# Nanobody substitutions against a bacterial FAS1 domain-containing protein

The target was a FAS1 domain-containing protein from bacteria.

Target sequence: MKNLILTSALLLSGSAFAGGGSMVPSGNTIASIVANDPNFSTLLAAVQAAGLVDTLNSAGPFTVFAPTNAAFAKIPEADLNALLNDPAQLKALLLYHVVPGRVTAAQVTKLTSAKTVNGANINVSTSGGMVMINDATVTKADVRASNGVIHVIDTVLMP

Starting nanobody, numbered sequentially along the chain: QVQLVESGGGLVQAGGSLRLSCAASGFTFSNGRMAWYRQAPGKEREWVAAIVLEIDYTRYADSVKGRFTISRDNAKNTVYLQMNSLKPEDTAVYYCNVYYSTGDGPGEDYWGQGTQVTVSA

Co-folded model of the target and the binder:
């Protein structure tokens, strides 16, 4: 991961989102949770570069499979930089992490697949009590947001 | 209950244009996508174009890129498919699709009845 991306995400967490001008957030949207957790600084940069902040602040509801910085670190640096500099490709990738509705972990375990807002399916399985999305493991489930649910994953989902 | 009504199909000569409409009701535009699919006789239904309703994110099948444009009018709760430079291989029944969730639980697909498009040589 390039240092500048992490630094930019931290600066945004500290100032731009907390101040919100005259508005105080009454709950935590998916966008706000991503913006305020340093483990999602790369995801935040990607969401900003793809122009999806307003979408993740909208009413939804959505379920987001949110990769951590460690998940992004598994992507070769050159490939990640190419993605971050291609907003159309990046948007398609990020929308592959989003499904409509609040889909809790209990509901996810009843599925074998789900269609994402990208239109492509993710595969759902369980192994050893762990929920798997494609080859990614859900490491923390059912993080509640005002407009949906976040499931934290250890690998970026690739269509 | 989601209801989708397609219109605008018809007979057109190759090189011509048509605009399909899909009027949607019983659907919130906050978490879903709308798409056009088509099915030619004896073939599988295939995806043509999609729009994610809260953002201007559109996608097209390779066979229609540059010729077809998907758009929406949120005030009318309507999605359009502008089809230009039509070819005989575009002949099919065109179906409107909505994929969304009512709130709790996973999304579901909803389909219209279809509208026939016939492109003569």
């Amino acid at each position: 991961m390039k240092n500048l991306i992490l630094t930019s995400a931290l600066l945004l967490s500290g100032s731009a989102f907390a101040g919100g001008g005259s508005m105080v957030p009454s709950g935590n949207t998916i966008a706000s949770i991503v913006a305020n957790d340093p483990n999602f600084s790369t995801l935040l940069a990607a969401v900003q570069a793809a122009g999806l902040v307003d979408t993740l602040n909208s009413a939804g509801p959505f379920t987001v499979f949110a990769p951590t910085n460690a998940a992004f670190a598994k992507i070769p640096e050159a490939d990640l930089n190419a993605l971050l500099n291609d907003p159309a490709q990046l948007k398609a990738l990020l929308l592959y992490h989003v499904v409509p509705g609040r889909v809790t972990a209990a509901q996810v375990t009843k599925l074998t697949s789900a269609k994402t807002v990208n239109g492509a399916n993710i595969n759902v399985s369980t192994s050893g009590g762990m929920v798997m999305i494609n080859d990614a493991t859900v490491t923390k489930a059912d993080v509640r947001a005002s407009n949906g649910v976040i499931h934290v994953i250890d690998t970026v989902l690739m269509p | 209950q989601v209801q989708l009504v397609e219109s605008g199909g018809g007979l057109v000569q190759a090189g011509g244009s048509l605009r399909l409409s899909c009027a949607a009701s019983g659907f919130t535009f906050s978490n879903g996508r709308m798409a056009w699919y088509r099915q030619a006789p004896g073939k599988e239904r295939e995806w043509v174009a999609a729009i994610v309703l809260e953002i201007d994110y559109t996608r097209y099948a390779d066979s229609v890129k540059g010729r077809f444009t998907i758009s929406r009018d949120n005030a009318k709760n309507t999605v359009y498919l502008q089809m230009n430079s039509l070819k005989p291989e575009d002949t099919a029944v065109y179906y409107c699709n909505v994929y969304y969730s009512t709130g709790d639980g996973p999304g579901e697909d909803y389909w219209g009845q279809g509208t026939q498009v016939t492109v003569s040589a």

All structures and binding outcomes here were predictions, with no experimental affinity measurements behind them.

## 1. N31T, I55V, Y99F

The N31T, I55V and Y99F substitutions were predicted to hurt binding severely. In the starting binder, N31 in CDR1 lay against target G60, F62 and P100 and hydrogen-bonded to the P61 backbone. I55 in CDR2 met target L52, T55 and L95, while Y99 in CDR3 rested on target P100 and K115 and hydrogen-bonded to the K115 backbone. The mutant could not be placed reliably, so no single substitution could be blamed, and the starting design remained the reference.

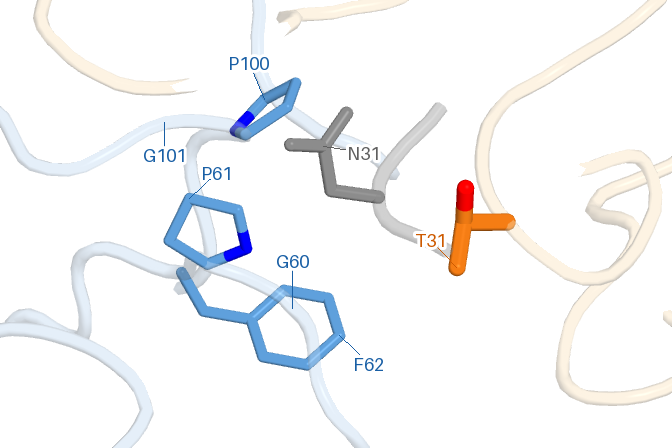
N31T near target G60, P61, F62 and P100, with the old side chain gray, the new one orange and target residues blue. The close-ups each come from a single predicted structure, whose polar contacts are dashed; a bond that most other predictions lack is treated as absent in the text.

## 2. I55A

The binder with I55A was expected to bind more avidly than the reference. Alanine gave up contact with target L52 and T55 but still touched L95, and its backbone formed a hydrogen bond to target K91. The neighboring binder E54 gained a backbone hydrogen bond to target T55. The smaller side chain probably let CDR2 settle closer to this helical surface. This mutant became the reference.

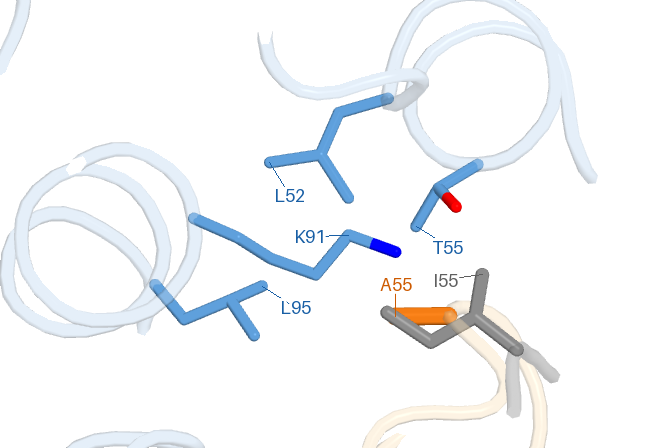
I55A beside target L52, T55, K91 and L95.

## 3. Y57F, R59M

With Y57F and R59M, the modelled binder appeared to bind more tightly. In CDR2, F57 lay against target K91, A92 and L95 just as tyrosine had, suggesting that the ring mattered more than the hydroxyl. Binder R59, originally hydrogen-bonded to target N118, by now only grazed A92, and M59 only grazed N118. Binder V52 gained contact with target L95. Shedding underused polar groups may have made the loop easier to bury, though the two effects were not separated. Both substitutions were carried forward.

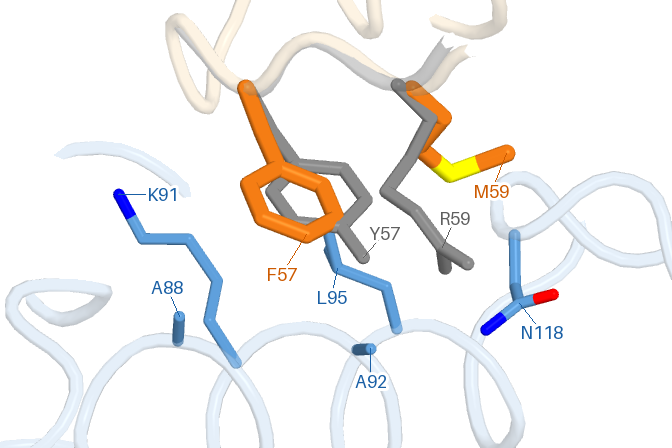
Y57F and R59M with target K91, A92, L95 and N118.

## 4. G32D

Following G32D, the target was predicted to be bound far worse than by the reference. The CDR1 glycine had only brushed target V117, and aspartate found no stable partner. In CDR2, binder V52 lost target L95, and the backbone hydrogen bonds from binder E54 and A55 disappeared. A carboxylate near this nonpolar surface may have displaced the neighboring loop.

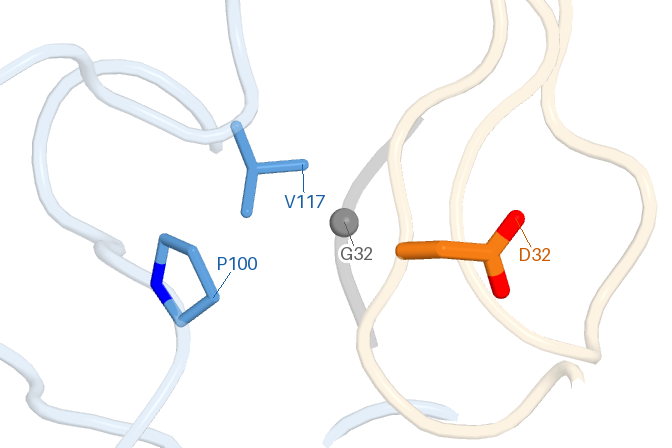
G32D near target P100 and V117.

## 5. E54D, Y100W, P106G

The E54D, Y100W and P106G changes greatly weakened predicted binding. Binder E54 had supplied a backbone hydrogen bond to target T55. In CDR3, Y100 had lightly touched target P100, and P106 had skimmed target P100 and V103. No dependable complex emerged. Replacing proline with glycine could have loosened CDR3, but the contacts did not establish a cause.

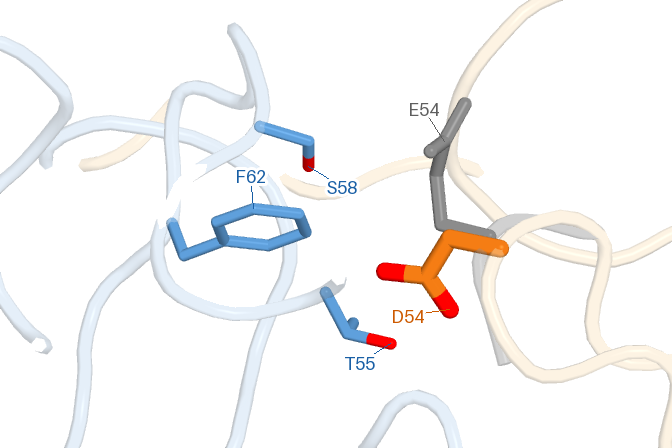
E54D, with the mutant laid onto the earlier design's pose, near target T55, S58 and F62.

## 6. R33I, A55V, M59R

The binder with R33I, A55V and M59R was expected to bind much less avidly than the reference. Binder R33 had touched target G119 and sat near the like-charged K115; isoleucine removed that charge and met target V117. V55 contacted target T55 in place of K91 and L95, and R59 again hydrogen-bonded to target N118. However, binder N31 lost its hold on target G60, P61 and F62, which may have outweighed the new interactions.

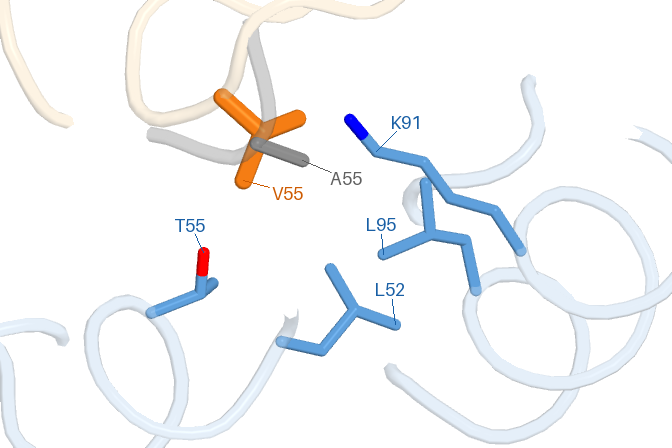
A55V beside target L52, T55, K91 and L95.

## 7. A55Y

With A55Y, the modelled binder appeared to bind less tightly. Tyrosine lay against target T55, giving up alanine's L95 contact and backbone hydrogen bond to K91. Binder L53 gained contacts with target T55, F62 and V117, but binder E54 lost its backbone hydrogen bond. Like the I55A result, this suggested limited room at binder position 55, with the ring forcing CDR2 to sit differently.

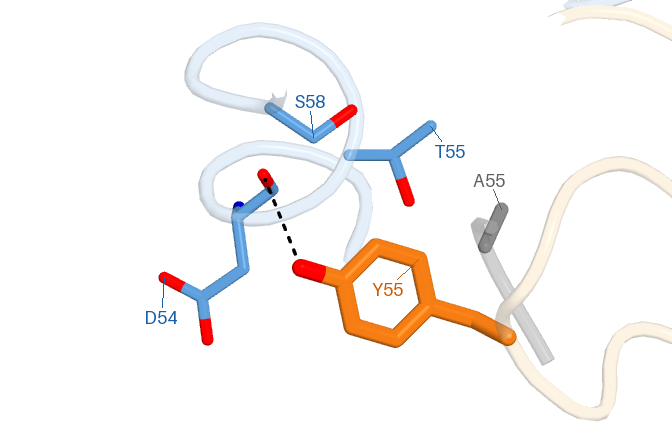
A55Y, with the old binder laid onto the new pose, near target D54, T55 and S58.

## 8. N31W, G105W

Following N31W and G105W, the target was predicted to be bound worse than by the reference. Binder W31 spread across target T55, F62, L95, V98 and V117 and hydrogen-bonded to S58, but lost asparagine's bond to the P61 backbone. In CDR3, G105 had paired backbone to backbone with target R102, whereas W105 lay on target L111. Despite further new contacts from binder E54, D104 and P106, the added surface apparently did not repay the loss of the original hydrogen bonds.

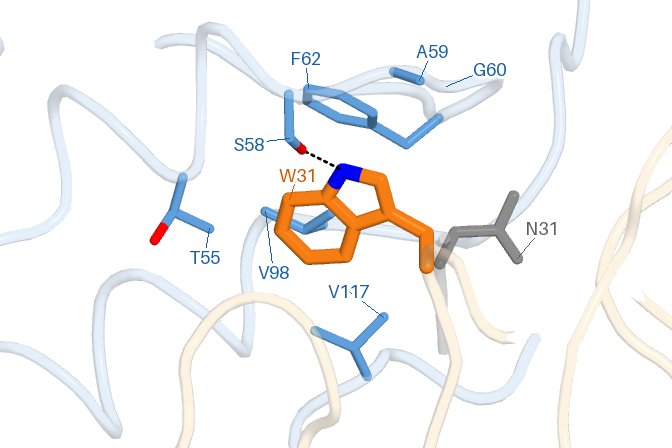
N31W among target T55, S58, F62, V98 and V117.

## 9. Y99E, G105L

The Y99E and G105L changes were computed to hurt binding badly. They removed the binder's aromatic ring from target P100 and K115, and added a side chain where glycine had paired with the target R102 backbone. The mutant had no reliable binding orientation, and either substitution could have been responsible.

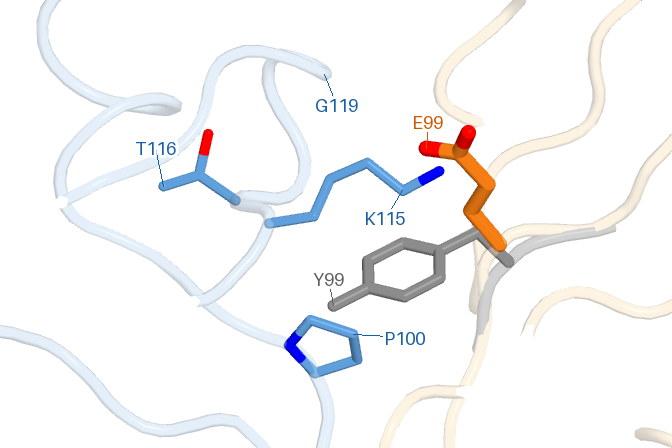
Y99E, with the mutant laid onto the earlier design's pose, near target P100, K115 and T116.

## 10. Y99D

The binder with Y99D was expected to bind far less avidly than the reference. Aspartate still touched target K115 but formed no salt bridge, and the P100 contact and hydrogen bond to the K115 backbone were gone. Binder E54 and A55 also lost their hold on the target helices. Tyrosine's reach, ring and hydroxyl seemed to suit this site better than a short acid, even beside a lysine.

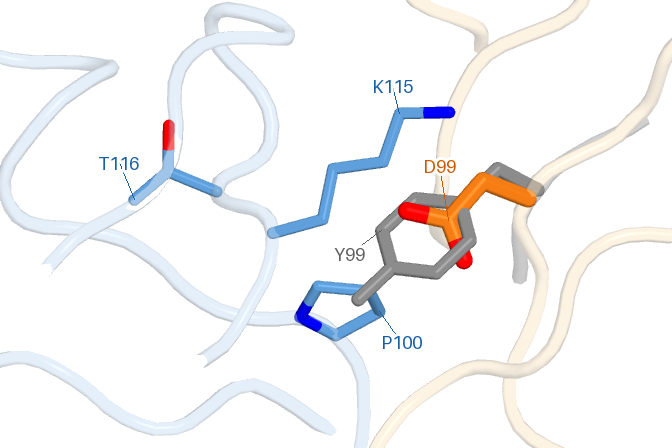
Y99D beside target P100, K115 and T116.

## 11. R33I, E54G, A55L

With R33I, E54G and A55L, the modelled binder appeared to bind much less tightly. I33 moved from arginine's site by target K115 and G119 to P100 and V117. G54 lost the backbone hydrogen bond to target T55, and L55 touched T55 instead of K91 and L95. Binder P106 reached target L111, but N31 again came away from target G60, P61 and F62. Mutant 6 had shown the same loss and also combined R33I with a larger residue 55, so neither change was singled out.

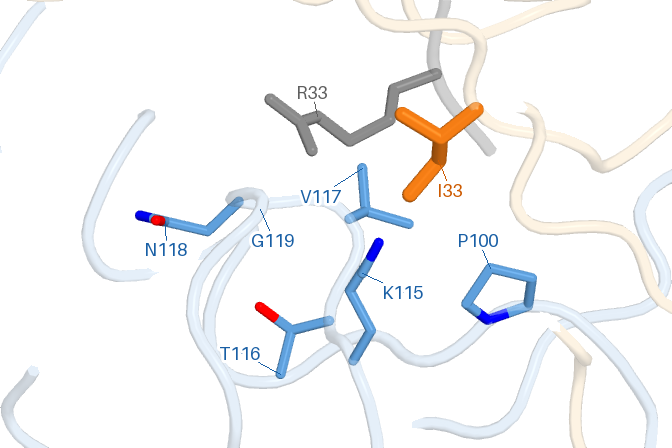
R33I near target P100, K115, V117 and G119.

## 12. S30D, A55Y, F57E

Following S30D, A55Y and F57E, the target was predicted to be bound far worse than by the reference. In CDR1, S30 had hydrogen-bonded to the target G60 backbone, which D30 merely brushed. Y55 shifted to target D54, T55 and S58, hydrogen-bonding to the D54 backbone. E57 formed a salt bridge with target K91 and a hydrogen bond to T55, replacing the ring's packing against K91, A92 and L95. Binder N31 lost target P61 and F62, and V52 lost L95. The new polar contacts seemed a poor exchange for covering that nonpolar patch.

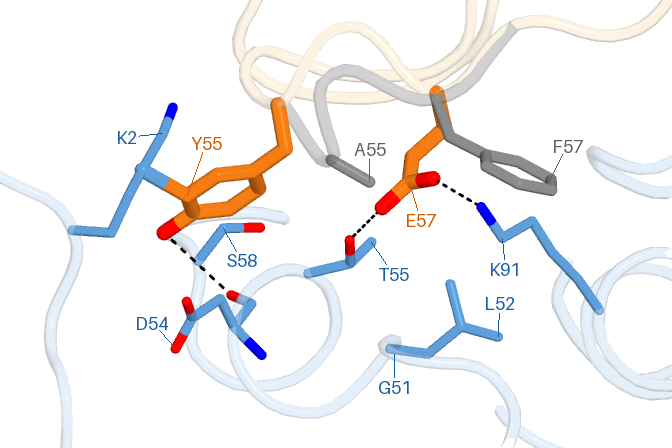
A55Y and F57E, with the old binder laid onto the new pose, near target D54, T55, S58 and K91.

## 13. S101A, G105S

The S101A and G105S changes hurt predicted binding. In CDR3, A101 kept serine's contact with target P100, but S105 lost the backbone pairing with target R102 and only skimmed nearby residues. Binder R33 and D104 gained contacts with target V117 and Q107, respectively, while A55 lost L95. The pairing may have required a backbone shape that glycine adopts most easily, although G105S was not tested alone.

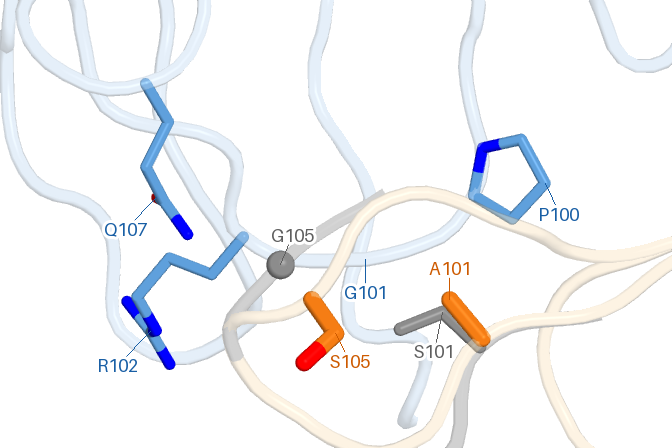
G105S and S101A near target P100, G101, R102 and Q107.

## 14. E54F, A55V, M59T

The binder with E54F, A55V and M59T was expected to bind more avidly than the reference. F54 traded glutamate's backbone hydrogen bond for packing against target T55, F62 and V117, a largely nonpolar surface suited to an aromatic ring. V55 kept the L95 contact, and binder D56 took over the backbone hydrogen bond to target K91. T59 had no lasting contact, where methionine had made little. Binder R33 gained target V117, while V52 drew away from L95 and V117. F54 was a plausible source of the gain but was not isolated. All three substitutions entered the reference.

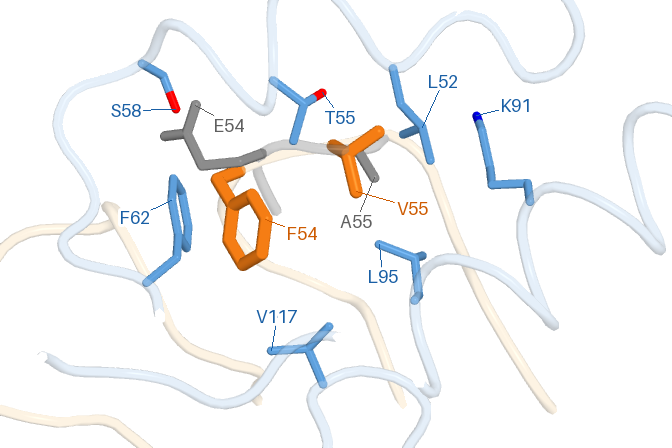
A55V and E54F among target T55, F62, K91, L95 and V117.

## 15. V55R, Y99F, P106R

With V55R, Y99F and P106R, the modelled binder appeared to bind far less tightly. Arginines replaced the valine on target L95 and the proline that skimmed target P100 and V103. Phenylalanine lacked the hydroxyl that probably made binder Y99's bond to the target K115 backbone. As with the earlier mutant containing Y99F, no trustworthy complex was obtained, leaving the individual effects unresolved.

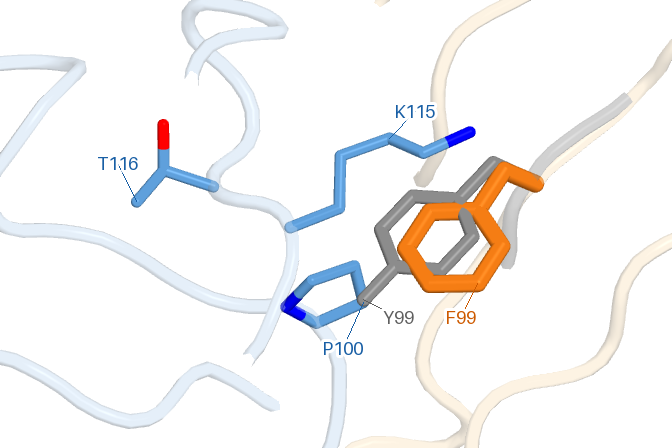
Y99F, with the mutant laid onto the earlier design's pose, near target P100, K115 and T116.

## 16. R33I, F54G, V55L

Following R33I, F54G and V55L, the target was predicted to be bound much worse than by the reference. I33 touched target P100, K115 and V117 but left G119, and L55 added target T55 to its L95 contact. Glycine vacated the surface that F54 had covered. Binder V52 and P106 gained contacts, but N31 lost target G60, and D56 and Y99 lost their hydrogen bonds to target K91 and K115. Removing the ring probably contributed, alongside this wider disruption.

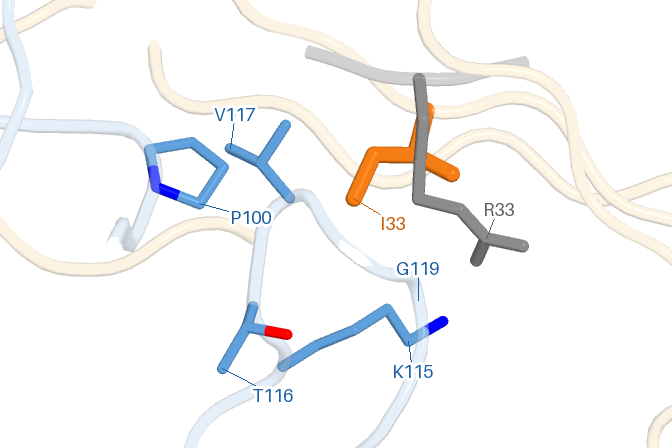
R33I near target P100, K115, V117 and G119.

## 17. G32A, R33I, V52I

The G32A, R33I and V52I changes were predicted to hurt binding. Binder A32, like glycine, had no consistent contact. I33 kept target V117 but lost G119, and I52 in CDR2 pressed on V117, which valine had only grazed. Binder Y37 gained a hydrogen bond to target K115, N31 switched its hydrogen bond from target P61 to G60, and V55 lost L95. Extra bulk around target V117 may have nudged both loops out of place. The reference was unchanged.

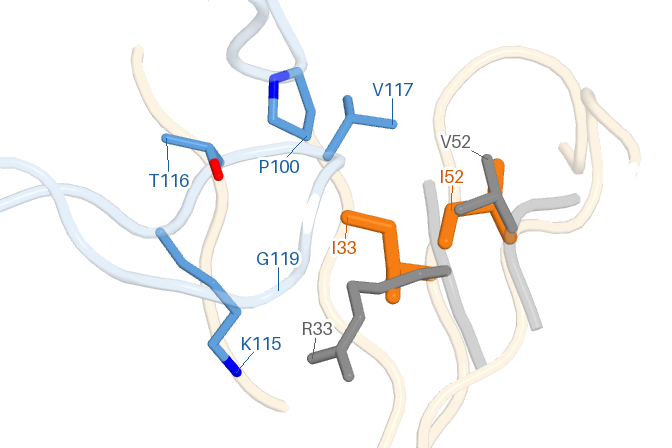
R33I and V52I near target P100, K115, V117 and G119.

## Final design and what the target favored

Mutant 14 was the best design, with a confidently modelled interface and far better predicted binding than the start. Its net substitutions were E54F, I55V, Y57F and R59T.

Final sequence: QVQLVESGGGLVQAGGSLRLSCAASGFTFSNGRMAWYRQAPGKEREWVAAIVLFVDFTTYADSVKGRFTISRDNAKNTVYLQMNSLKPEDTAVYYCNVYYSTGDGPGEDYWGQGTQVTVSA

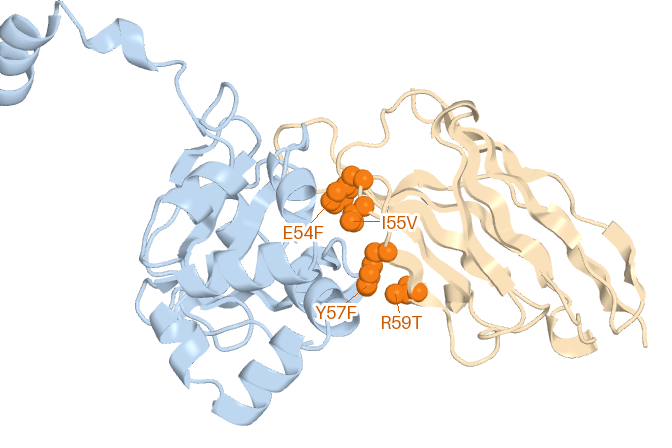
The final complex, with the target pale blue, the binder pale orange and side chains differing from the start as orange spheres.

The predictions favored a nonpolar CDR2 face: an aromatic F54 over target T55, F62 and V117, a small alanine or valine at binder position 55 against L95, and F57 along target K91, A92 and L95. Binder position 59 did not need its arginine.

Elsewhere they favored the original residues. Small, polar S30 and N31 hydrogen-bonded to the backbone of target G60 and P61. Binder Y99 covered target P100 and bonded to K115, with S101 also on P100. Binder G103 and G105 paired with the target R102 backbone, while the acidic D104 and D109 formed salt bridges with target R102 and K115, respectively.

The clearest things to avoid were aspartate at binder position 32 or 99 and bulk at 55. Every mutant replacing R33 or G105 also fared worse, though always in combination with other substitutions. Added hydrophobic contacts or salt bridges generally did not improve predicted binding when the existing backbone hydrogen bonds of CDR1 and CDR3 were lost.